# Interface mutations in a minibinder against a bacterial AbiEii/AbiGii family protein

## The starting design

The starting design was a 63-residue minibinder that laid two helices across a bacterial nucleotidyl transferase of the AbiEii/AbiGii toxin family.

Target sequence: MPELRFGEILRVLTDHEVRFVVIGAIAAIAQGYPLTTQDIDITPARDPDNLERLAAALQELEARLRVPADEQGVEFPIDAQMLGNADMWTLRTPYGDLDVSYVPSGTGGYADLRRDARTETIEGVEVFIASLADIIRSKEAAGRVKDQAQLPALRRTLELLRERERRAQE

Starting binder sequence: MTDAELEAILTARVARLEQALRASRKAGDNETFRRVYQRFVAVYAQLQAVRARRRLERRRRGQ

All structures and outcomes reported here were computed, and none was measured in an assay.

Binder helix 1 followed a target loop, with Val14 against Pro68, Glu18 at Val67 and Ala69, Arg22 paired with Asp70, and Arg25 over Glu75 to Pro77. On helix 2, Asn30, Phe33, Arg34 and Tyr37 covered a largely hydrophobic target surface that included Leu65, Phe76, Met82 and Trp89. Further along, Gln38 met target Asn85, Val41 met target Met88, and Phe40 and Tyr44 lay against target Pro68. Each mutant was made from the current lead, initially this design, and compared with it.

## The hydrophobic patch and the adjoining loop

The p.Phe33Ile mutation replaced a binder ring that rested on target Leu65, Phe76, Pro77 and Met82. According to the prediction, the mutant bound the target worse than the current lead. It could not be placed on the target with confidence, so its contacts were unknown. Isoleucine is hydrophobic but smaller and branched near the backbone, and it probably could not span the same patch.

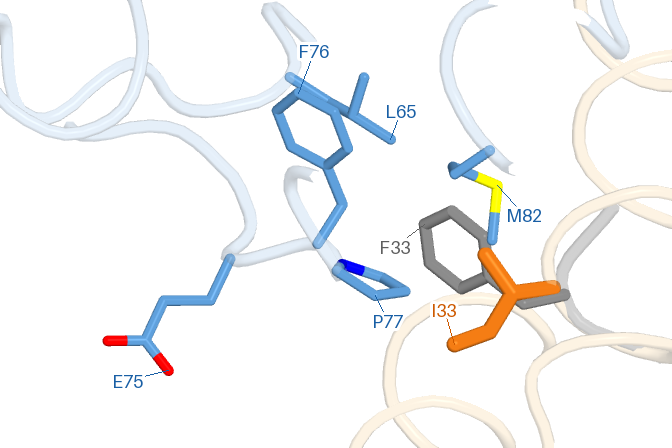
Close-up of p.Phe33Ile laid onto the earlier design's pose, with the old side chain in gray, the new one in orange, and target Leu65, Glu75, Phe76, Pro77 and Met82 in blue. The close-ups each come from a single predicted structure, whose polar contacts are dashed; the discussion ignores those that don't recur across predictions.

One turn earlier, p.Asn30Leu exchanged the amide touching target Pro77 and Met82 for a nonpolar group of similar size. Applied to the current lead, it was predicted to disfavor binding. No reliable bound arrangement emerged, so there were no contacts to explain why leucine fared poorly beside nonpolar neighbors.

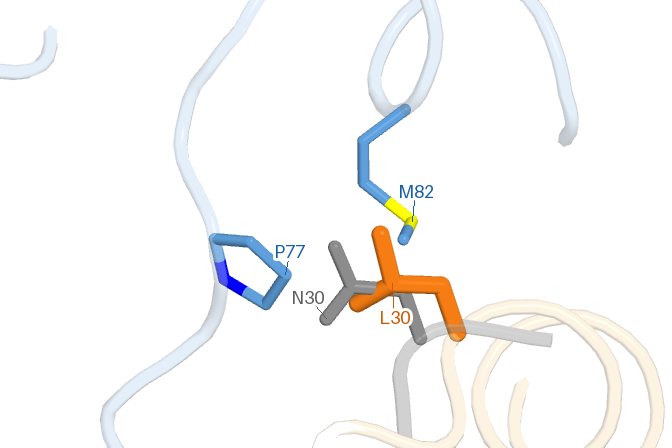
Binder p.Asn30Leu beside target Pro77 and Met82.

Binder Arg22, which formed a salt bridge with target Asp70 and leaned on Val74, was changed by p.Arg22Leu. With this mutation, the binder was modelled as holding the target more loosely. Its position on the target was uncertain. Leucine cannot pair with a carboxylate, which made loss of the salt bridge a plausible cause.

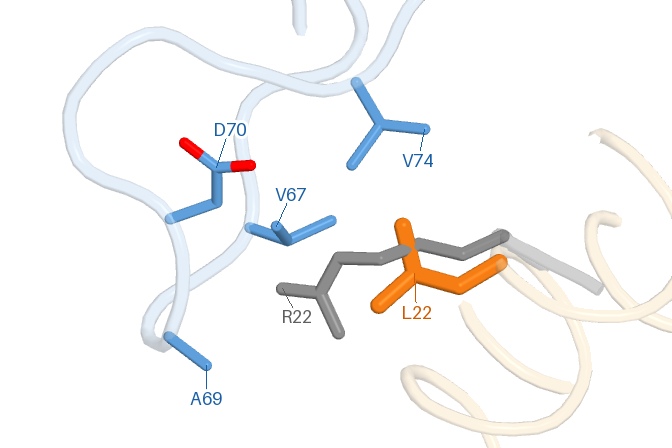
Binder p.Arg22Leu with target Val67, Ala69, Asp70 and Val74.

In p.Tyr37Gln, glutamine replaced a tyrosine that contacted target Leu65, Ala86 and Trp89 and hydrogen-bonded to the Thr90 backbone. Once it was introduced, the design became a weaker binder in the prediction. The complex again lacked a dependable geometry. Glutamine can form hydrogen bonds, but it probably lacked the reach and flat surface of tyrosine. The starting design remained the current lead.

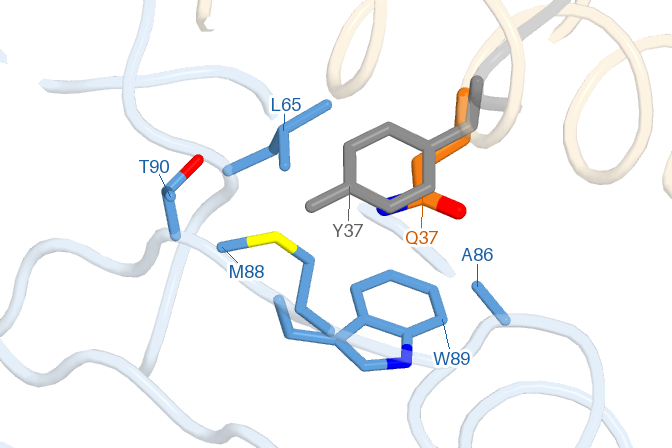
Binder p.Tyr37Gln among target Leu65, Ala86, Met88, Trp89 and Thr90.

## Along helix 2

The p.Ala49Glu mutation lengthened a binder side chain that had no consistent contact with the target. According to the prediction, this mutant bound far better than the current lead. Glu49 lay against target Arg144 and Val145 and hydrogen-bonded to the Val145 backbone. It appeared to add an anchor away from the main patch, perhaps helped by the positive charge of Arg144. The mutation was carried forward.

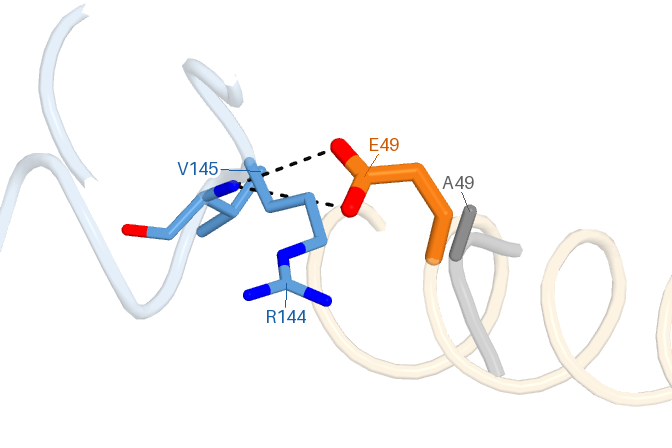
Binder p.Ala49Glu with target Arg144 and Val145.

In the new lead, binder Arg34 touched only target Asn85, and p.Arg34Ile replaced it with a compact hydrophobic residue. Applied to this lead, the mutation favored binding in the model. Ile34 kept the Asn85 contact and also reached target Met82 and Trp89, while binder Arg22 left target Val74. A nonpolar side chain probably suited the methionine and tryptophan better than a flexible, charged one. This mutant, carrying Ile34 and Glu49, became the current lead.

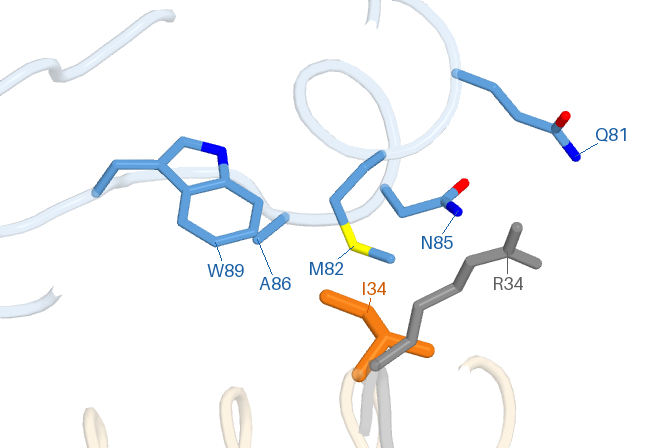
Binder p.Arg34Ile facing target Gln81, Met82, Asn85, Ala86 and Trp89.

## The target loop from Val67 to Pro77

The p.Phe40Trp mutation enlarged the binder ring that sat on target Val67 and Pro68. The resulting binder was expected to bind more loosely. Trp40 retained only Val67, binder Val14 came off target Pro68, and binder Glu18 lost both its packing and its backbone hydrogen bond at target Ala69. The larger ring may have eased the loop away from helix 1.

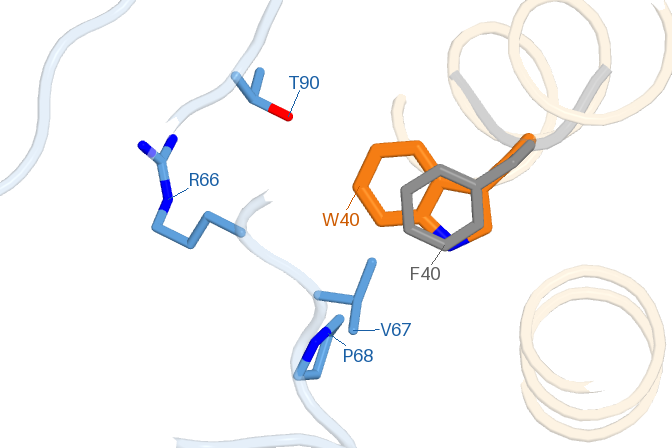
Binder p.Phe40Trp near target Arg66, Val67, Pro68 and Thr90.

At the other end of the loop, p.Arg25Tyr replaced a binder arginine that hydrogen-bonded to the backbone of target Glu75 and lay over Phe76 and Pro77. With tyrosine in place, predicted binding became neither appreciably tighter nor weaker. Tyr25 contacted the same residues without the hydrogen bond. Binder Arg22 regained target Val74, and binder Tyr37 bonded to the backbone of target Met88. The gains and losses may have balanced, and the mutation was not kept.

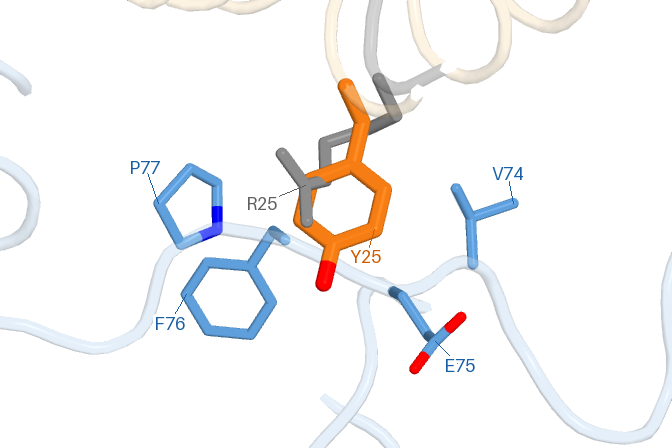
Binder p.Arg25Tyr alongside target Val74, Glu75, Phe76 and Pro77.

## Backbone contacts at target Val145 and Asn85

The p.Glu49Gly mutation removed the binder side chain that touched target Arg144 and Val145 and bonded to the latter's backbone. The prediction had this mutant binding far worse than the current lead. Gly49 made no lasting target contact, and binder Arg25 traded its hydrogen bond to target Glu75 for simple packing. As with alanine, the anchor was missing, which probably explained the loss. Glycine may also have destabilized the helix.

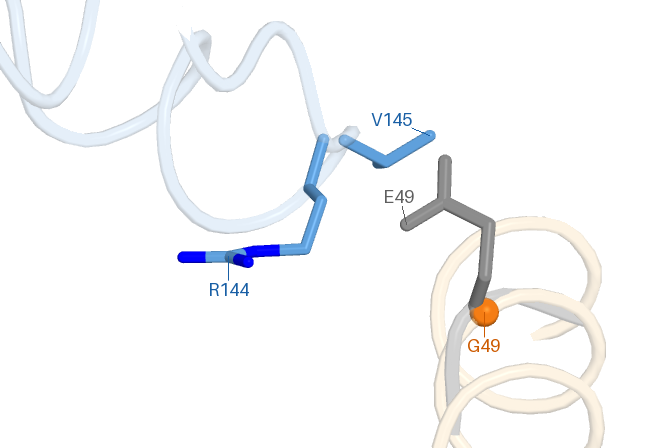
Binder p.Glu49Gly opposite target Arg144 and Val145.

Binder Gln38 hydrogen-bonded to the backbone of target Asn85, and p.Gln38Trp put a bulky indole in its place. In the current lead, this was computed to disfavor binding strongly. Trp38 kept the bond and added contact with target Ala86, but among other shifts, binder Ile34 lost target Met82 and binder Arg25 lost its bond to target Glu75. The ring may have disturbed neighboring packing, although the contacts did not fully account for so large a loss.

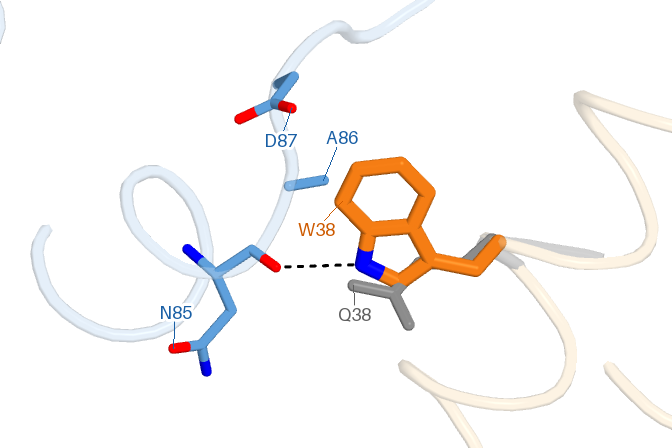
Binder p.Gln38Trp next to target Asn85, Ala86 and Asp87.

## Hydrogen bonds to the target loop and strand

The p.Glu18Tyr mutation replaced a binder glutamate that touched target Val67 and Ala69 and, in this lead, hydrogen-bonded to the backbones of Ala69 and Asp70. The mutant was predicted to hold the target more loosely. Tyr18 lay against all of these residues and formed a hydrogen bond to Asp70, but the backbone bonds disappeared and binder Val14 lost target Pro68. A carboxylate probably matched the loop's backbone NH groups better than a phenol did.

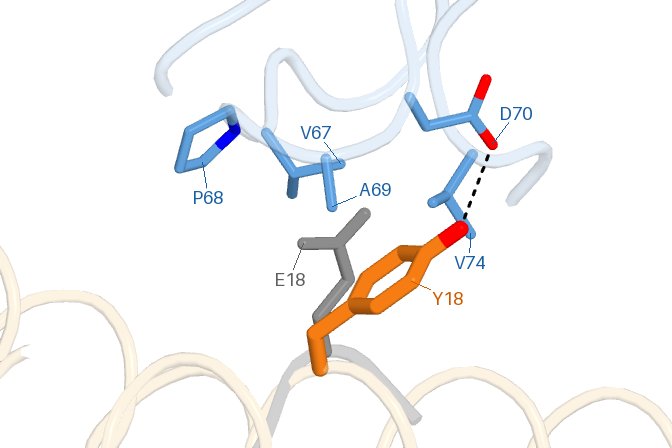
Binder p.Glu18Tyr with target Val67, Pro68, Ala69, Asp70 and Val74.

With p.Tyr37Phe, only the hydroxyl was removed from the binder residue that contacted target Leu65, Ala86 and Trp89 and bonded to the Thr90 backbone. Once this change was made, the design became a far weaker binder in the model. Phe37 preserved the ring contacts, and the hydrogen bond was the only interaction lost. This strongly suggested that the bond to the target strand supplied much of the tyrosine's value.

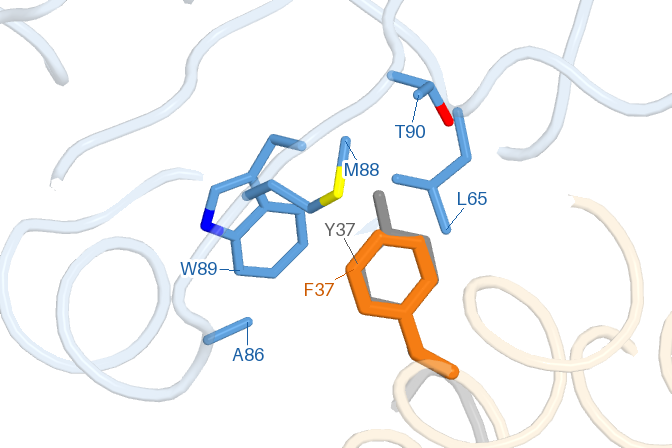
Binder p.Tyr37Phe with target Leu65, Ala86, Met88, Trp89 and Thr90.

The p.Glu18Arg mutation reversed the charge of the binder residue that rested on target Val67 and Ala69 and bonded to the loop backbone. According to the prediction, the mutant bound worse than the current lead. Arg18 touched only Val67 and formed no salt bridge with nearby target Asp70. Arginine cannot accept hydrogen bonds from backbone NH groups, so this result, like that for tyrosine, pointed to the importance of the glutamate's backbone bonds.

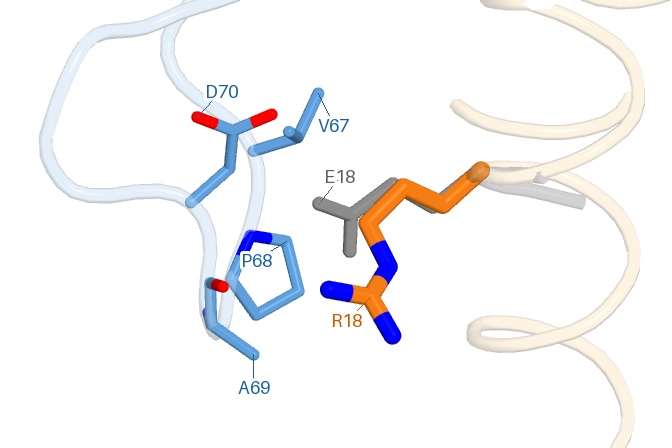
Binder p.Glu18Arg beside target Val67, Pro68, Ala69 and Asp70.

## Around target Phe76, Met82 and Met88

In p.Arg25Leu, a shorter aliphatic residue replaced the binder arginine that bonded to the target Glu75 backbone and covered Phe76 and Pro77. Applied to the current lead, it was predicted to favor binding. Leu25 itself touched only Phe76, but contacts shifted on helix 2. Binder Phe33 reached target Trp89, binder Tyr37 gained a further hydrogen bond to target Thr90, and binder Gln38 took over from Tyr37 at target Ala86. Because tyrosine had also removed the charge without benefit, leucine's compact shape may have been what let the interface settle. The mutant became the current lead, with Leu25 joining Ile34 and Glu49.

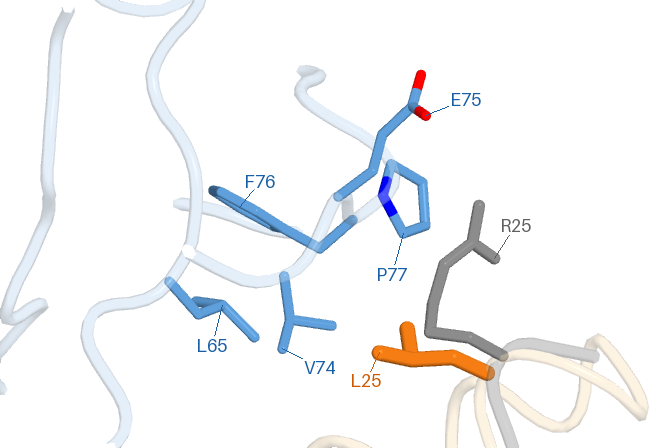
Binder p.Arg25Leu with target Leu65, Val74, Glu75, Phe76 and Pro77.

The p.Val41Ile mutation added a carbon to the binder side chain resting on target Met88. This binder was expected to bind much like the current lead. Ile41 touched target Thr90 as well as Met88, suggesting that the site had room for the extra bulk but gained little from it. Valine was retained.

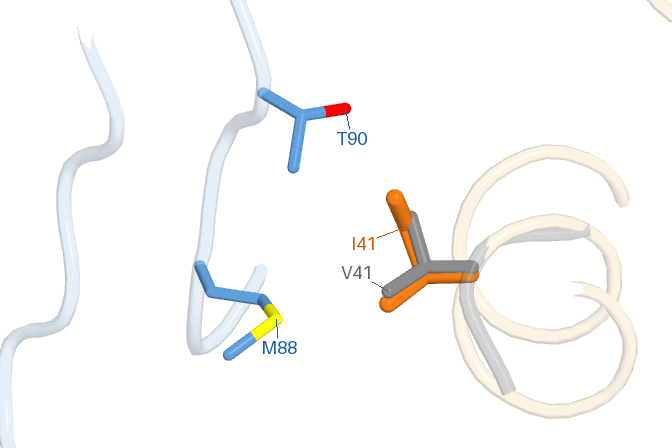
Binder p.Val41Ile near target Met88 and Thr90.

The p.Asn30Leu mutation was then made in the current lead, where binder Asn30 touched only target Met82. After its introduction, modelled binding was essentially neither tighter nor weaker. Leu30 contacted target Pro77 and Met82, and binder Arg22 regained target Val74. The same mutation had been unfavorable in the starting design, so the intervening mutations may have made the interface more tolerant. Asparagine stayed in the lead.

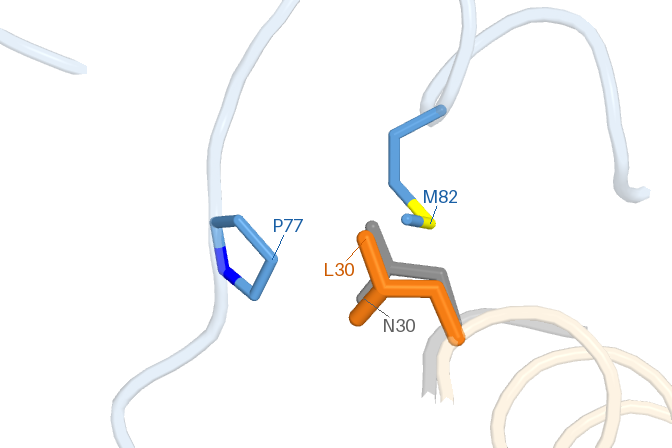
Binder p.Asn30Leu in the later background, with target Pro77 and Met82.

Binder Ile34, in contact with target Met82, Asn85 and Trp89, was made aromatic by p.Ile34Tyr. The prediction indicated worse binding than for the current lead. Tyr34 kept Met82 and Asn85 and added a hydrogen bond to Asn85, but it lost Trp89, and binder Asn30 came off Met82. Neither arginine nor tyrosine touched Trp89 from this position, so that contact was a likely source of isoleucine's advantage.

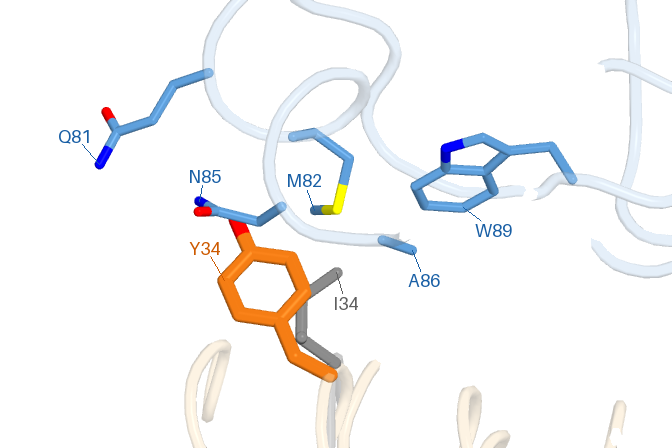
Binder p.Ile34Tyr among target Gln81, Met82, Asn85, Ala86 and Trp89.

## Around target Thr90

The p.Tyr37Val mutation shortened the binder residue that now lay against target Leu65 and Trp89 and hydrogen-bonded to both the backbone and side chain of Thr90. In the current lead, it heavily disfavored predicted binding. Val37 retained only Trp89, and binder Phe33 also lost target Leu65. Together with the glutamine and phenylalanine mutants, this suggested that the site needed a ring holding a hydroxyl within reach of Thr90.

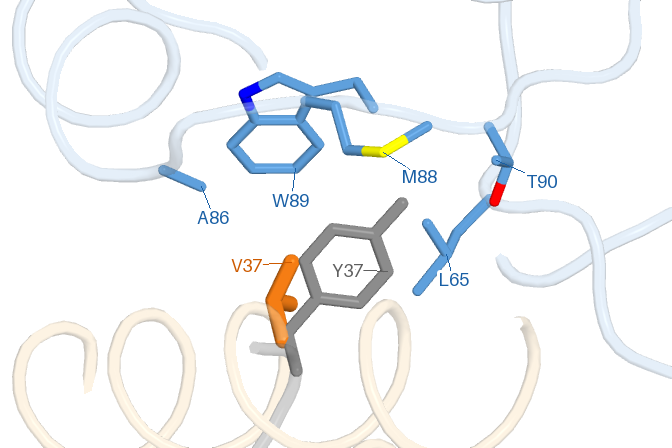
Binder p.Tyr37Val facing target Leu65, Ala86, Met88, Trp89 and Thr90.

In p.Tyr44Lys, a flexible, positively charged side chain replaced the binder ring lying on target Pro68. The mutant was computed to bind about as well as the current lead. Lys44 left Pro68 and hydrogen-bonded to target Thr90 and the Arg66 backbone. Binder Tyr37 lost its bond to the Thr90 side chain and replaced binder Gln38 at target Ala86. The new polar contacts seemed only to offset those given up, and the mutation was not carried forward.

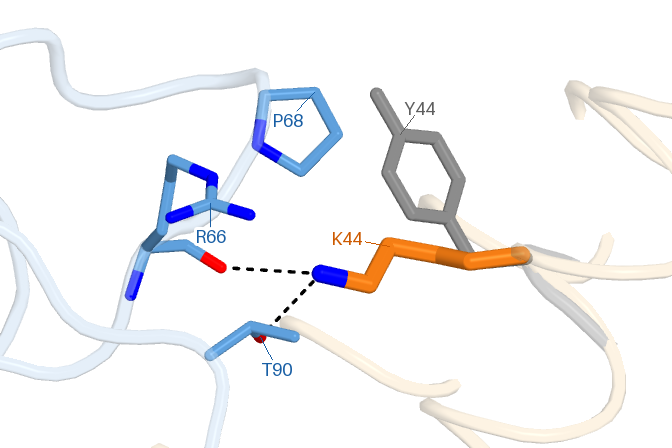
Binder p.Tyr44Lys with target Arg66, Pro68 and Thr90.

## The complete interface

The best design combined p.Arg25Leu, p.Arg34Ile and p.Ala49Glu. It was predicted to bind far better than the starting design, through a confidently modelled interface in which binder Ala52 also touched target Val145.

Final binder sequence: MTDAELEAILTARVARLEQALRASLKAGDNETFIRVYQRFVAVYAQLQEVRARRRLERRRRGQ

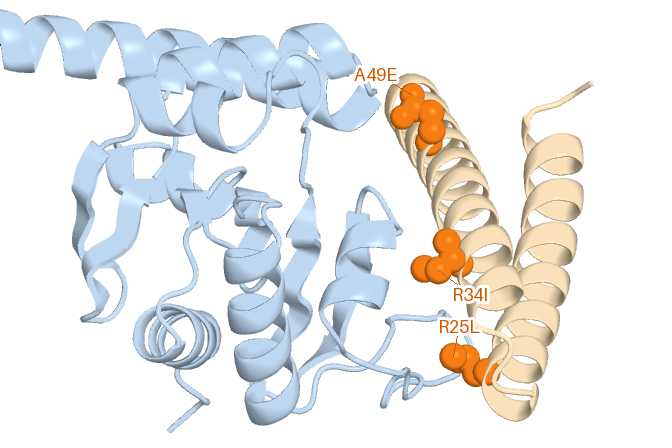
The whole final complex, with the target in pale blue, the binder in pale orange, and side chains that differ from the start as orange spheres.

The predictions favored a hydrophobic center held in place by hydrogen bonds to the target backbone. The clearest preferences were for tyrosine at binder position 37, bonding to target Thr90, and glutamate at position 49, reaching target Arg144 and Val145. Over the target's Leu65, Phe76, Met82 and Trp89, they favored phenylalanine at binder position 33, flanked by compact aliphatic residues: leucine at 25 and isoleucine at 34. Along the target loop, they favored binder Glu18 for backbone hydrogen bonding, Arg22 for the salt bridge to Asp70, and Phe40 against Val67 and Pro68.

Binder positions 41 and 44 tolerated the alternatives tried, as did position 30 in the final background. The predictions argued against tryptophan in place of Gln38 or Phe40, tyrosine at 18 or 34, charge reversal at 18, very small residues at 49, and loss of the hydroxyl at 37. Added bulk or an extra hydrogen bond was generally not favored when it came at the expense of existing packing.